# Shaping a nanobody against 7-methyl-GTP pyrophosphatase

Target, 7-methyl-GTP pyrophosphatase from unclassified Porticoccaceae: MKYILASESIYKKQLLLRLLSNFDQIAPKIDEIILKSEKAPDAAARLALNKGQAISESNPNSIIISSDQVAVANGRILQKPGTQIEAVDQLLYQSGKMVEFFTCVCLTKIAKSNGMIQSHKLSCTRAHFKTLTKEQIESYVLRESSYNSTGAFKAEGLGIALFRKLSSDDPTSILGLPLIDLAAILSQFNIDILLDNN

Starting nanobody: QVQLVESGGGLVQPGGSLRLSCAASGFLIIAYELGWYRQAPGKQRELVARFSSGGKPNYADSVKGRFTISGDNAKNTVYLQMNSLKPEDTAVYYCNAGQNIWSSSSFGTSYWGQGTQVTVSS

Here is the predicted structure of the unmutated complex.
């Protein structure tokens, strides 16, 4: 059985290595636009499922692991900033607020019938930001180059210092690949991560 | 065990009609939110029609008034009646069993058939 992580993210790779010693990475080439009026949990699930679908048909003997994360602050869906200036603006917006991160992990495989099976789980992390000065935010963005990360921060690095509190059932969920959920979904595919030495 | 098998696709001229069938085995269709999706070459799958948890059909705007989803619990089969077909309806059509309507879990497992081709051309 071969595993494929549907992402080129080094951070998702590092997370997945905690559960699986051997897998390939393939970038899913999908449109990651959030649809008009789409709710954040629905977008996270749809995008995770679409990433799995995109890789699965060309890899029928593999289990595809995909995920997606959508963040919301005060009713506003937060996009990846894309630039240093935008990352600073986004963190100023998030300062002193609670931000919800909806993260979906999905397993996709082709069944013997040539149908597709997808199992997914959605989780939510509530991140309570400190009240931050512009100087603190500018210093952080320069030090971590977080402008390509959801929410404009990297929680696995210095970004943990931006929070007053994190509330989640799974501490890896905010990092982008919820490992507790992934282990549970693997069990649905008769893969017991605790008994297997992969 | 769990399987969805689509049938009824084919080649049809613009303005024509087709009826797609999706036979389910290994589960009862009444227990799931059943629907039809389609995928044109180079595009992502898109919703066509599905039943909500209350049994009310929901349609994509592009097919409203032309397509009708229905079910036959005795035959464990879901149908898609497609009328007034247009070239832009050309796609592989997939049957999907998404959420179990009785599940309270945050887990979801989706089952898809292998699809049936619909081609609308002169």
């Amino acid at each position: 059985m071969k595993y494929i992580l549907a992402s080129e993210s080094i951070y998702k790779k590092q997370l997945l290595l905690r559960l699986l010693s051997n897998f390939d990475q393939i970038a899913p080439k999908i449109d990651e636009i959030i649809l008009k009026s789409e709710k954040a949990p629905d977008a996270a699930a749809r995008l995770a499922l679409n990433k799995g679908q995109a890789i699965s048909e060309s890899n029928p003997n593999s289990i595809i692991i995909s995920s997606d994360q959508v963040a919301v602050a005060n009713g506003r869906i937060l996009q990846k900033p894309g630039t240093q200036i935008e990352a600073v603006d986004q963190l100023l917006y998030q300062s002193g607020k609670m931000v919800e991160f909806f993260t979906c992990v999905c397993l996709t495989k082709i069944a013997k019938s040539n149908g597709m099976i997808q199992s997914h789980k959605l989780s939510c992390t509530r991140a309570h930001f400190k009240t931050l000065t512009k100087e603190q935010i500018e210093s952080y963005v320069l030090r971590e180059s977080s402008y390509n990360s959801t929410g404009a921060f990297k929680a696995e690095g210095l970004g943990i210092a931006l929070f007053r509190k994190l509330s989640s059932d799974d501490p890896t969920s905010i990092l982008g690949l919820p490992l507790i959920d992934l282990a549970a979904i693997l069990s649905q595919f008769n893969i017991d991560i605790l008994l297997d030495n992969n | 065990q769990v399987q969805l098998v689509e049938s009824g696709g084919g080649l049809v001229q613009p303005g024509g009609s087709l009826r797609l069938s999706c036979a389910a085995s290994g589960f009862l269709i009444i227990a799931y939110e059943l629907g039809w999706y389609r995928q044109a070459p180079g595009k992502q799958r898109e919703l066509v029609a599905r039943f909500s948890s209350g049994g009310k059909p929901n349609y994509a705007d592009s097919v409203k008034g032309r397509f009708t989803i229905s079910g036959d619990n005795a035959k464990n089969t879901v149908y898609l009646q497609m009328n007034s077909l247009k070239p832009e309806d050309t796609a592989v059509y997939y049957c999907n069993a998404g959420q179990n309507i009785w599940s309270s879990s945050s887990f979801g497992t989706s089952y898809w058939g292998q699809g049936t081709q619909v081609t609308v051309s002169s």

The site centres on a target strand running from Asn114 to Cys124, with helices nearby. The binder's CDR3 loop and adjoining framework pair with this strand through backbone hydrogen bonds at binder Gly108, Ser110 and Trp112. Numbering is sequential along each chain, and all mutations are in the binder. Every structure and binding effect here is computed, not measured.

## Along the strand pairing

Q: Does serine 110 to threonine improve recognition of the target?

A: No; predicted recognition is essentially unaffected. Either residue pairs its backbone with target Gln118, and the extra methyl finds no new contact. The starting design remains the current lead.

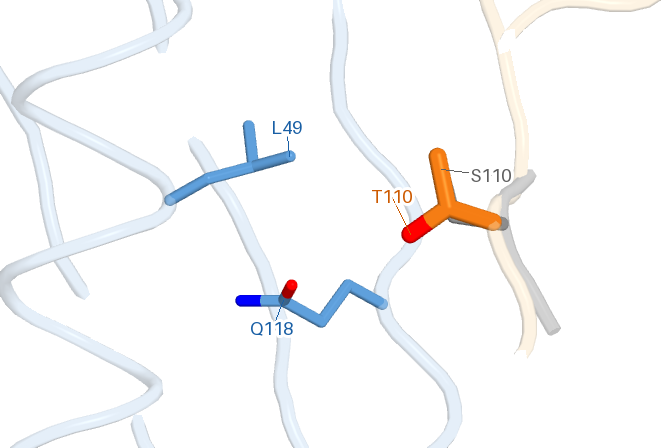
Serine 110 to threonine near target Leu49 and Gln118, with the old side chain gray, the new one orange and target residues blue. The close-ups each come from a single predicted structure, whose polar contacts are dashed; the discussion ignores those that don't recur across predictions.

Q: Keep, cut or indifferent: isoleucine 30 to serine with serine 110 to leucine?

A: Keep; predicted binding improves, and this variant becomes the current lead. Leu110 preserves the backbone pairing and adds packing against target Leu49 and Gln118, although binder Gly108 loses one hydrogen bond to target His120. Binder position 30, in CDR1, makes no steady contact either way. Leucine's longer hydrophobic reach is the likelier cause, but it is not tested alone.

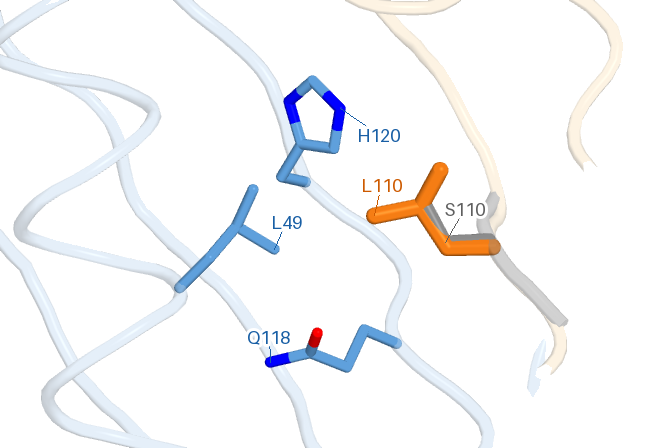
Serine 110 to leucine beside target Leu49, Gln118 and His120.

Q: What happens to binding if we mutate serine 106 to tyrosine?

A: Predicted binding stays put. Tyr106 keeps the backbone bond to target Leu122 and now packs against it, while binder Gly108 regains its lost bond. These additions bring no clear benefit, so the lead stands.

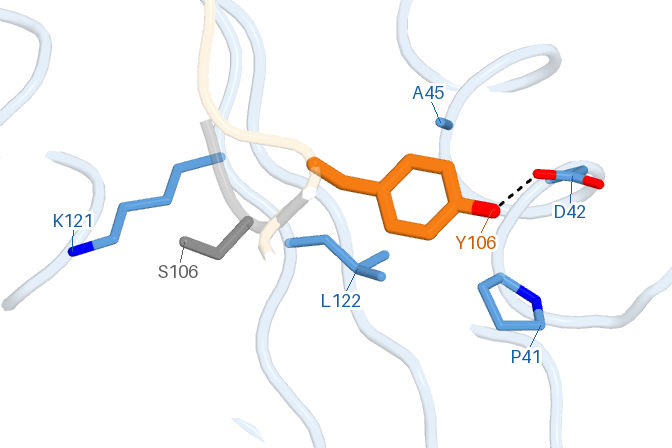
Serine 106 to tyrosine with target Ala45, Lys121 and Leu122.

Q: Does phenylalanine 107 to leucine, with tyrosine 111 to glutamine, strengthen the binder's hold?

A: No, predicted binding gets much weaker, and the variant is dropped. In the lead, Phe107 rests against target Lys121 and Gln188, and Tyr111 against target Ile117. The variant has no reliable placement on the target. Trading a ring for a polar amide beside isoleucine may be costly, but either mutation could be responsible.

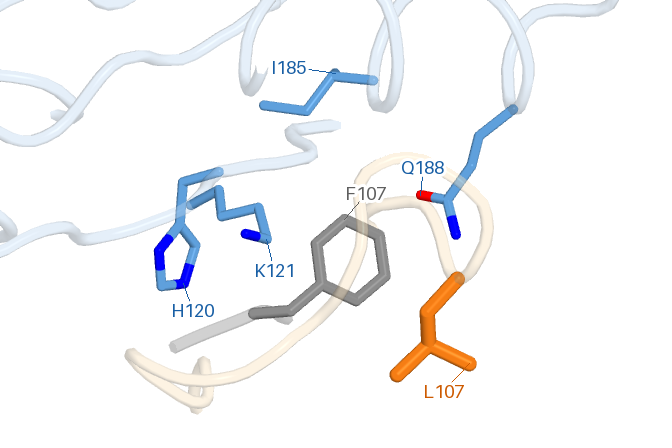
Phenylalanine 107 to leucine, overlaid on the lead's pose near target Lys121, Ile185 and Gln188.

Q: Does threonine 109 to histidine leave binding unchanged?

A: No, predicted binding falls sharply, so threonine stays. Thr109 hydrogen-bonds to target Ser119, whereas the histidine variant cannot be positioned with confidence. Its rigid, polar ring may fit poorly here, though no dependable structure shows this.

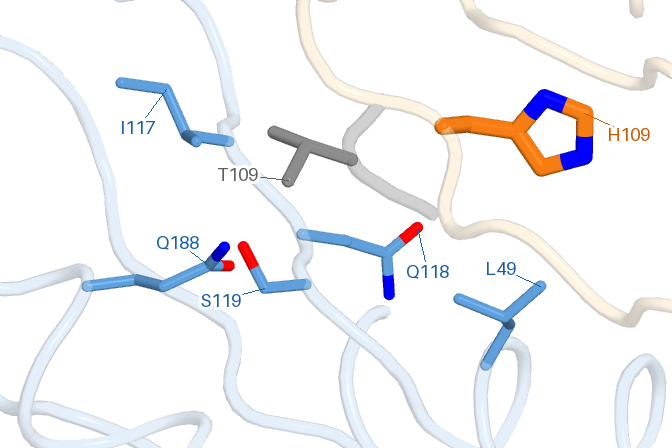
Threonine 109 to histidine, overlaid on the lead's pose near target Ile117, Ser119 and Gln188.

Q: Does serine 106 to proline improve recognition?

A: No, predicted recognition worsens, and serine stays. The backbone bond to target Leu122 disappears, and Pro106 only grazes target Lys121. Proline lacks an amide hydrogen and restricts the backbone, so it probably disturbs this stretch of loop.

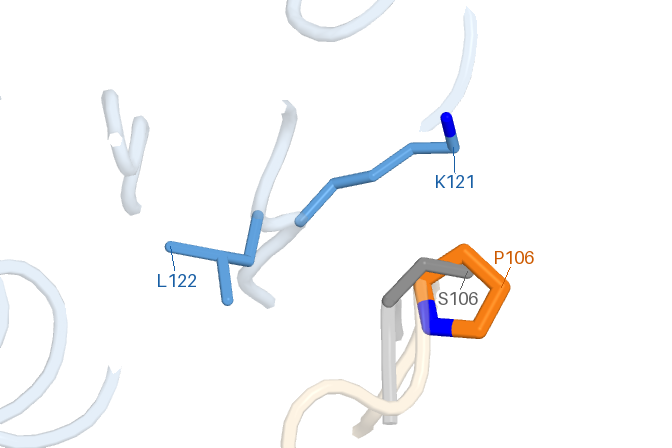
Serine 106 to proline near target Lys121 and Leu122.

Q: Keep, cut or indifferent: tyrosine 111 to tryptophan?

A: Indifferent; predicted binding is flat, and tyrosine stays. Both rings lie against target Ile117, and the larger one gains no additional partner.

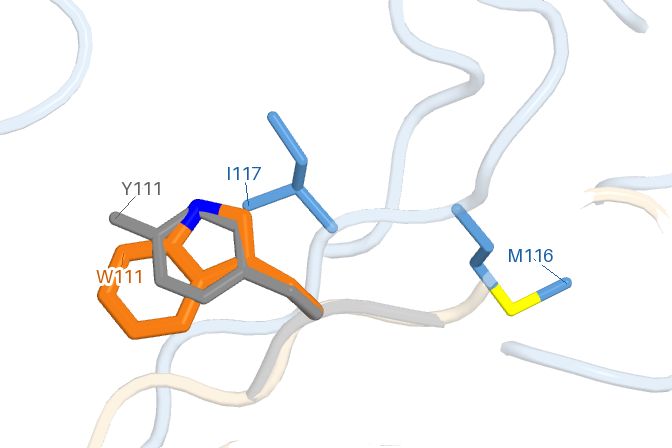
Tyrosine 111 to tryptophan beside target Met116 and Ile117.

Q: What happens if we combine serine 106 to threonine, phenylalanine 107 to tyrosine, threonine 109 to leucine and tyrosine 111 to phenylalanine?

A: Predicted binding stays about level, so the lead is retained. Thr106 loses the backbone bond to target Leu122, while Tyr107 adds target Ile185 to its contacts. Leu109 packs against target Ser119 instead of hydrogen-bonding to it, and Phe111 still covers target Ile117. Gains and losses may cancel, but neither the hydroxyl at binder 109 nor that at 111 appears essential.

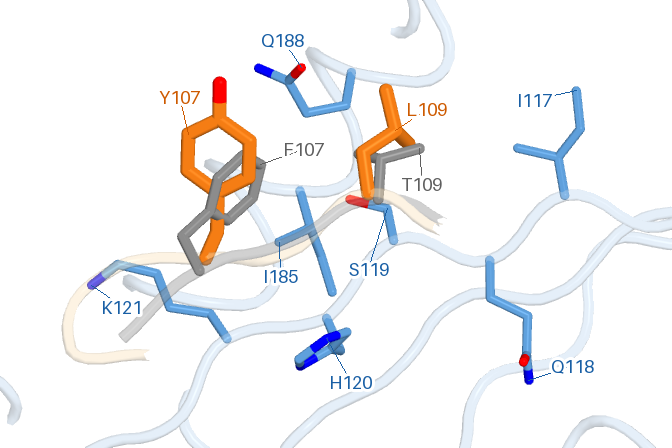
Phenylalanine 107 to tyrosine and threonine 109 to leucine with target Ser119, Lys121, Ile185 and Gln188.

Q: Does serine 106 to arginine, with glycine 108 to asparagine, strengthen the hold?

A: No, predicted binding is far weaker, and both are discarded. The original residues pair with the backbones of target Leu122 and His120, respectively; the variant yields no trustworthy complex. Asparagine might crowd the pairing, or arginine might be repelled by target Lys121. This variant cannot separate the two.

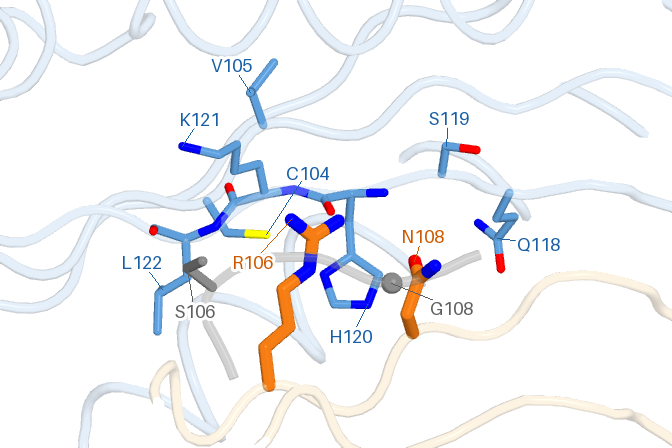
Glycine 108 to asparagine and serine 106 to arginine, overlaid on the lead's pose near target His120, Lys121 and Leu122.

## Around target Lys121 and the neighbouring helices

Q: Does phenylalanine 107 to isoleucine leave binding unchanged?

A: No, predicted binding goes up, giving a new current lead. Ile107 keeps the contacts with target Lys121 and Gln188 and adds target Ala184 and Ile185. Its compact, branched shape seems to fit between strand and helix better than a flat ring. Since no ring is needed, suspicion in the earlier Leu107/Gln111 variant shifts toward glutamine, although leucine and isoleucine need not behave alike.

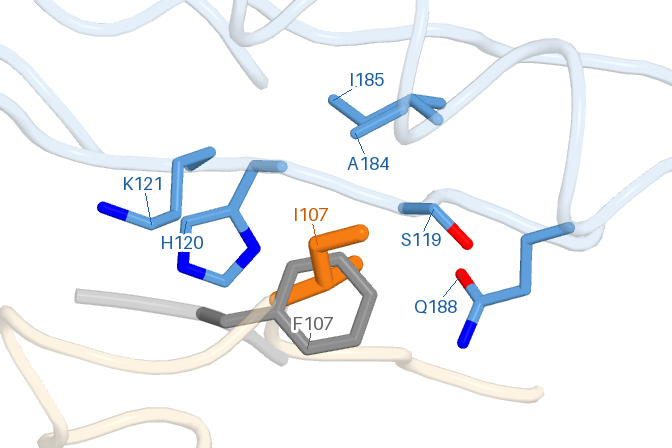
Phenylalanine 107 to isoleucine among target Lys121, Ala184, Ile185 and Gln188.

Q: Does serine 105 to glycine improve recognition?

A: No; predicted recognition is about the same, and serine stays. Both residues only brush target Lys121, with glycine also skimming target Leu122. Binder Ser104 loses its hydrogen bond to target Lys121, and binder Leu110 its packing on target Leu49, without an evident penalty.

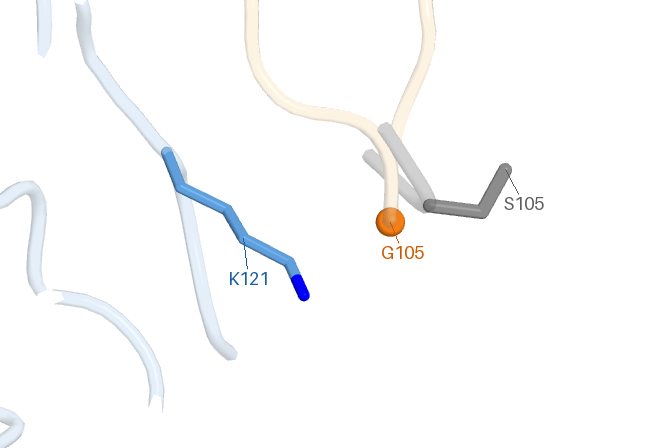
Serine 105 to glycine near target Lys121.

Q: Keep, cut or indifferent: asparagine 100 to serine, tryptophan 102 to proline, serine 104 to valine and serine 106 to tyrosine?

A: Keep; predicted binding improves, and all four enter the lead. Trp102 scarcely reached target Asp42, but Pro102 packs against target Pro41, Ala45 and Leu122. Val104 retains the backbone hydrogen bond to target Lys121 and adds packing on target Leu122 and Ser123.

Binder Ser100 makes only a glancing contact, as does position 106 before and after. Binder Gln99 and Ser103 gain hydrogen bonds to target His120 and Leu122, respectively. The loop appears better seated, though no single mutation can take the credit.

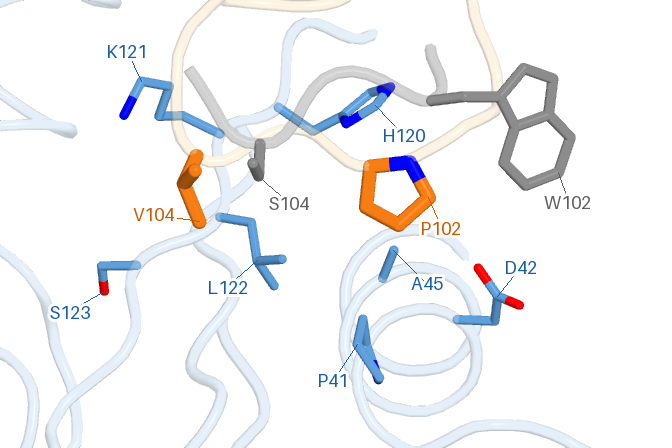
Tryptophan 102 to proline and serine 104 to valine with target Pro41, Ala45, Leu122 and Ser123.

Q: What happens with glutamine 99 to lysine, proline 102 to leucine, serine 103 to leucine and tyrosine 106 to tryptophan?

A: Predicted binding decreases, so the lead stands. Leu102 exchanges proline's contacts for target Asp42, Lys99 and Leu103 lose steady contact, and Trp106 remains peripheral. Binder Ser105 takes over the pairing with target Leu122, while binder Val104 loses its bond to target Lys121. The loop seems to have shifted into a poorer arrangement.

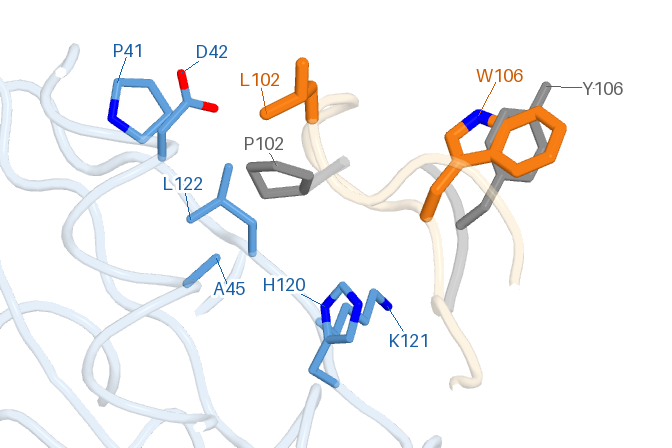
Proline 102 to leucine and tyrosine 106 to tryptophan near target Pro41, Asp42, Ala45 and Leu122.

## Around target His120 and Ser119

Q: Does serine 105 to alanine, with glycine 108 to proline, strengthen the hold?

A: No, predicted binding weakens greatly, and neither is kept. Pro108 still pairs with target His120 and now packs on it, as does binder Leu110. However, Ala105 has no steady contact, and binder Gln99 and Ser103 lose their hydrogen bonds to the strand. Proline may distort the loop despite its local contacts, though its effect is not isolated.

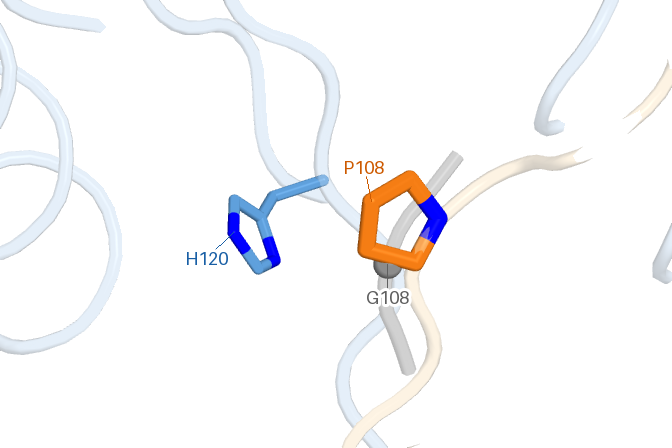
Glycine 108 to proline beside target His120.

Q: Is binding unchanged by glutamate 33 to valine, glutamine 99 to threonine, isoleucine 101 to glutamate and threonine 109 to isoleucine?

A: No, predicted binding goes up, and this variant becomes the lead. Ile109 swaps the hydrogen bond to target Ser119 for packing on target Gln188. Thr99 loses the bond to target His120, and binder Pro102 leaves target Pro41. Binder position 33 still has no steady contact, and 101 still only grazes target His120. Isoleucine's packing is a plausible contributor, but the contacts do not fully explain the gain.

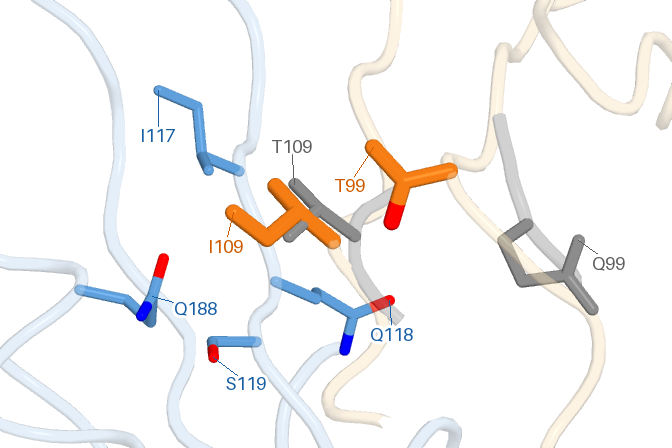
Threonine 109 to isoleucine and glutamine 99 to threonine, with target Ile117, Ser119 and Gln188.

## The whole interface

That last variant is the best overall, with a confidently modelled interface and far better predicted binding than the start.

Final nanobody: QVQLVESGGGLVQPGGSLRLSCAASGFLISAYVLGWYRQAPGKQRELVARFSSGGKPNYADSVKGRFTISGDNAKNTVYLQMNSLKPEDTAVYYCNAGTSEPSVSYIGILYWGQGTQVTVSS

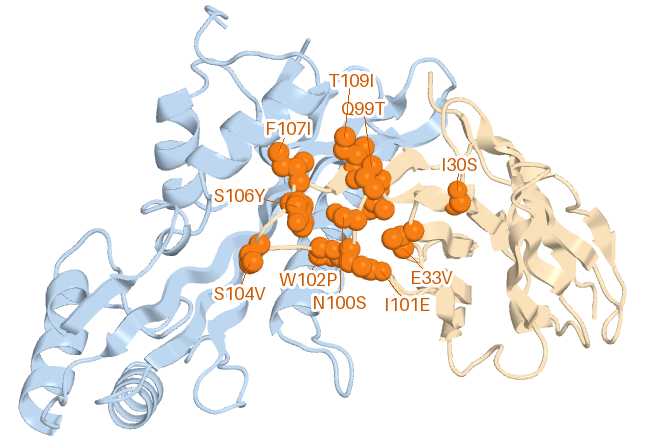
The final complex, with the target pale blue, the binder pale orange and side chains that differ from the start as orange spheres.

The predictions favor a binder that pairs its backbone with the target strand: binder Ser103 with target Leu122, Gly108 with His120, Leu110 with Gln118 and Trp112 with Met116. Binder framework residues Gln44 and Gln114 add contacts around target Ile30 and Asn114, respectively.

Around this pairing, they favor modest hydrophobic side chains. The clearest case is binder Ile107 against target Ala184 and Ile185. Binder Leu110 by target Leu49, Ile109 by Gln188, Pro102 by Ala45 and Val104 by Leu122 are supported only in combinations. Binder 111 accepts any of the three aromatic residues tried against target Ile117.

The predictions argue against proline at binder 106 and histidine at 109. They also suggest keeping Gly108 and avoiding glutamine at 111, though those warnings come from paired mutations. Simply enlarging the side chain at binder 106 or 111 brings no predicted gain.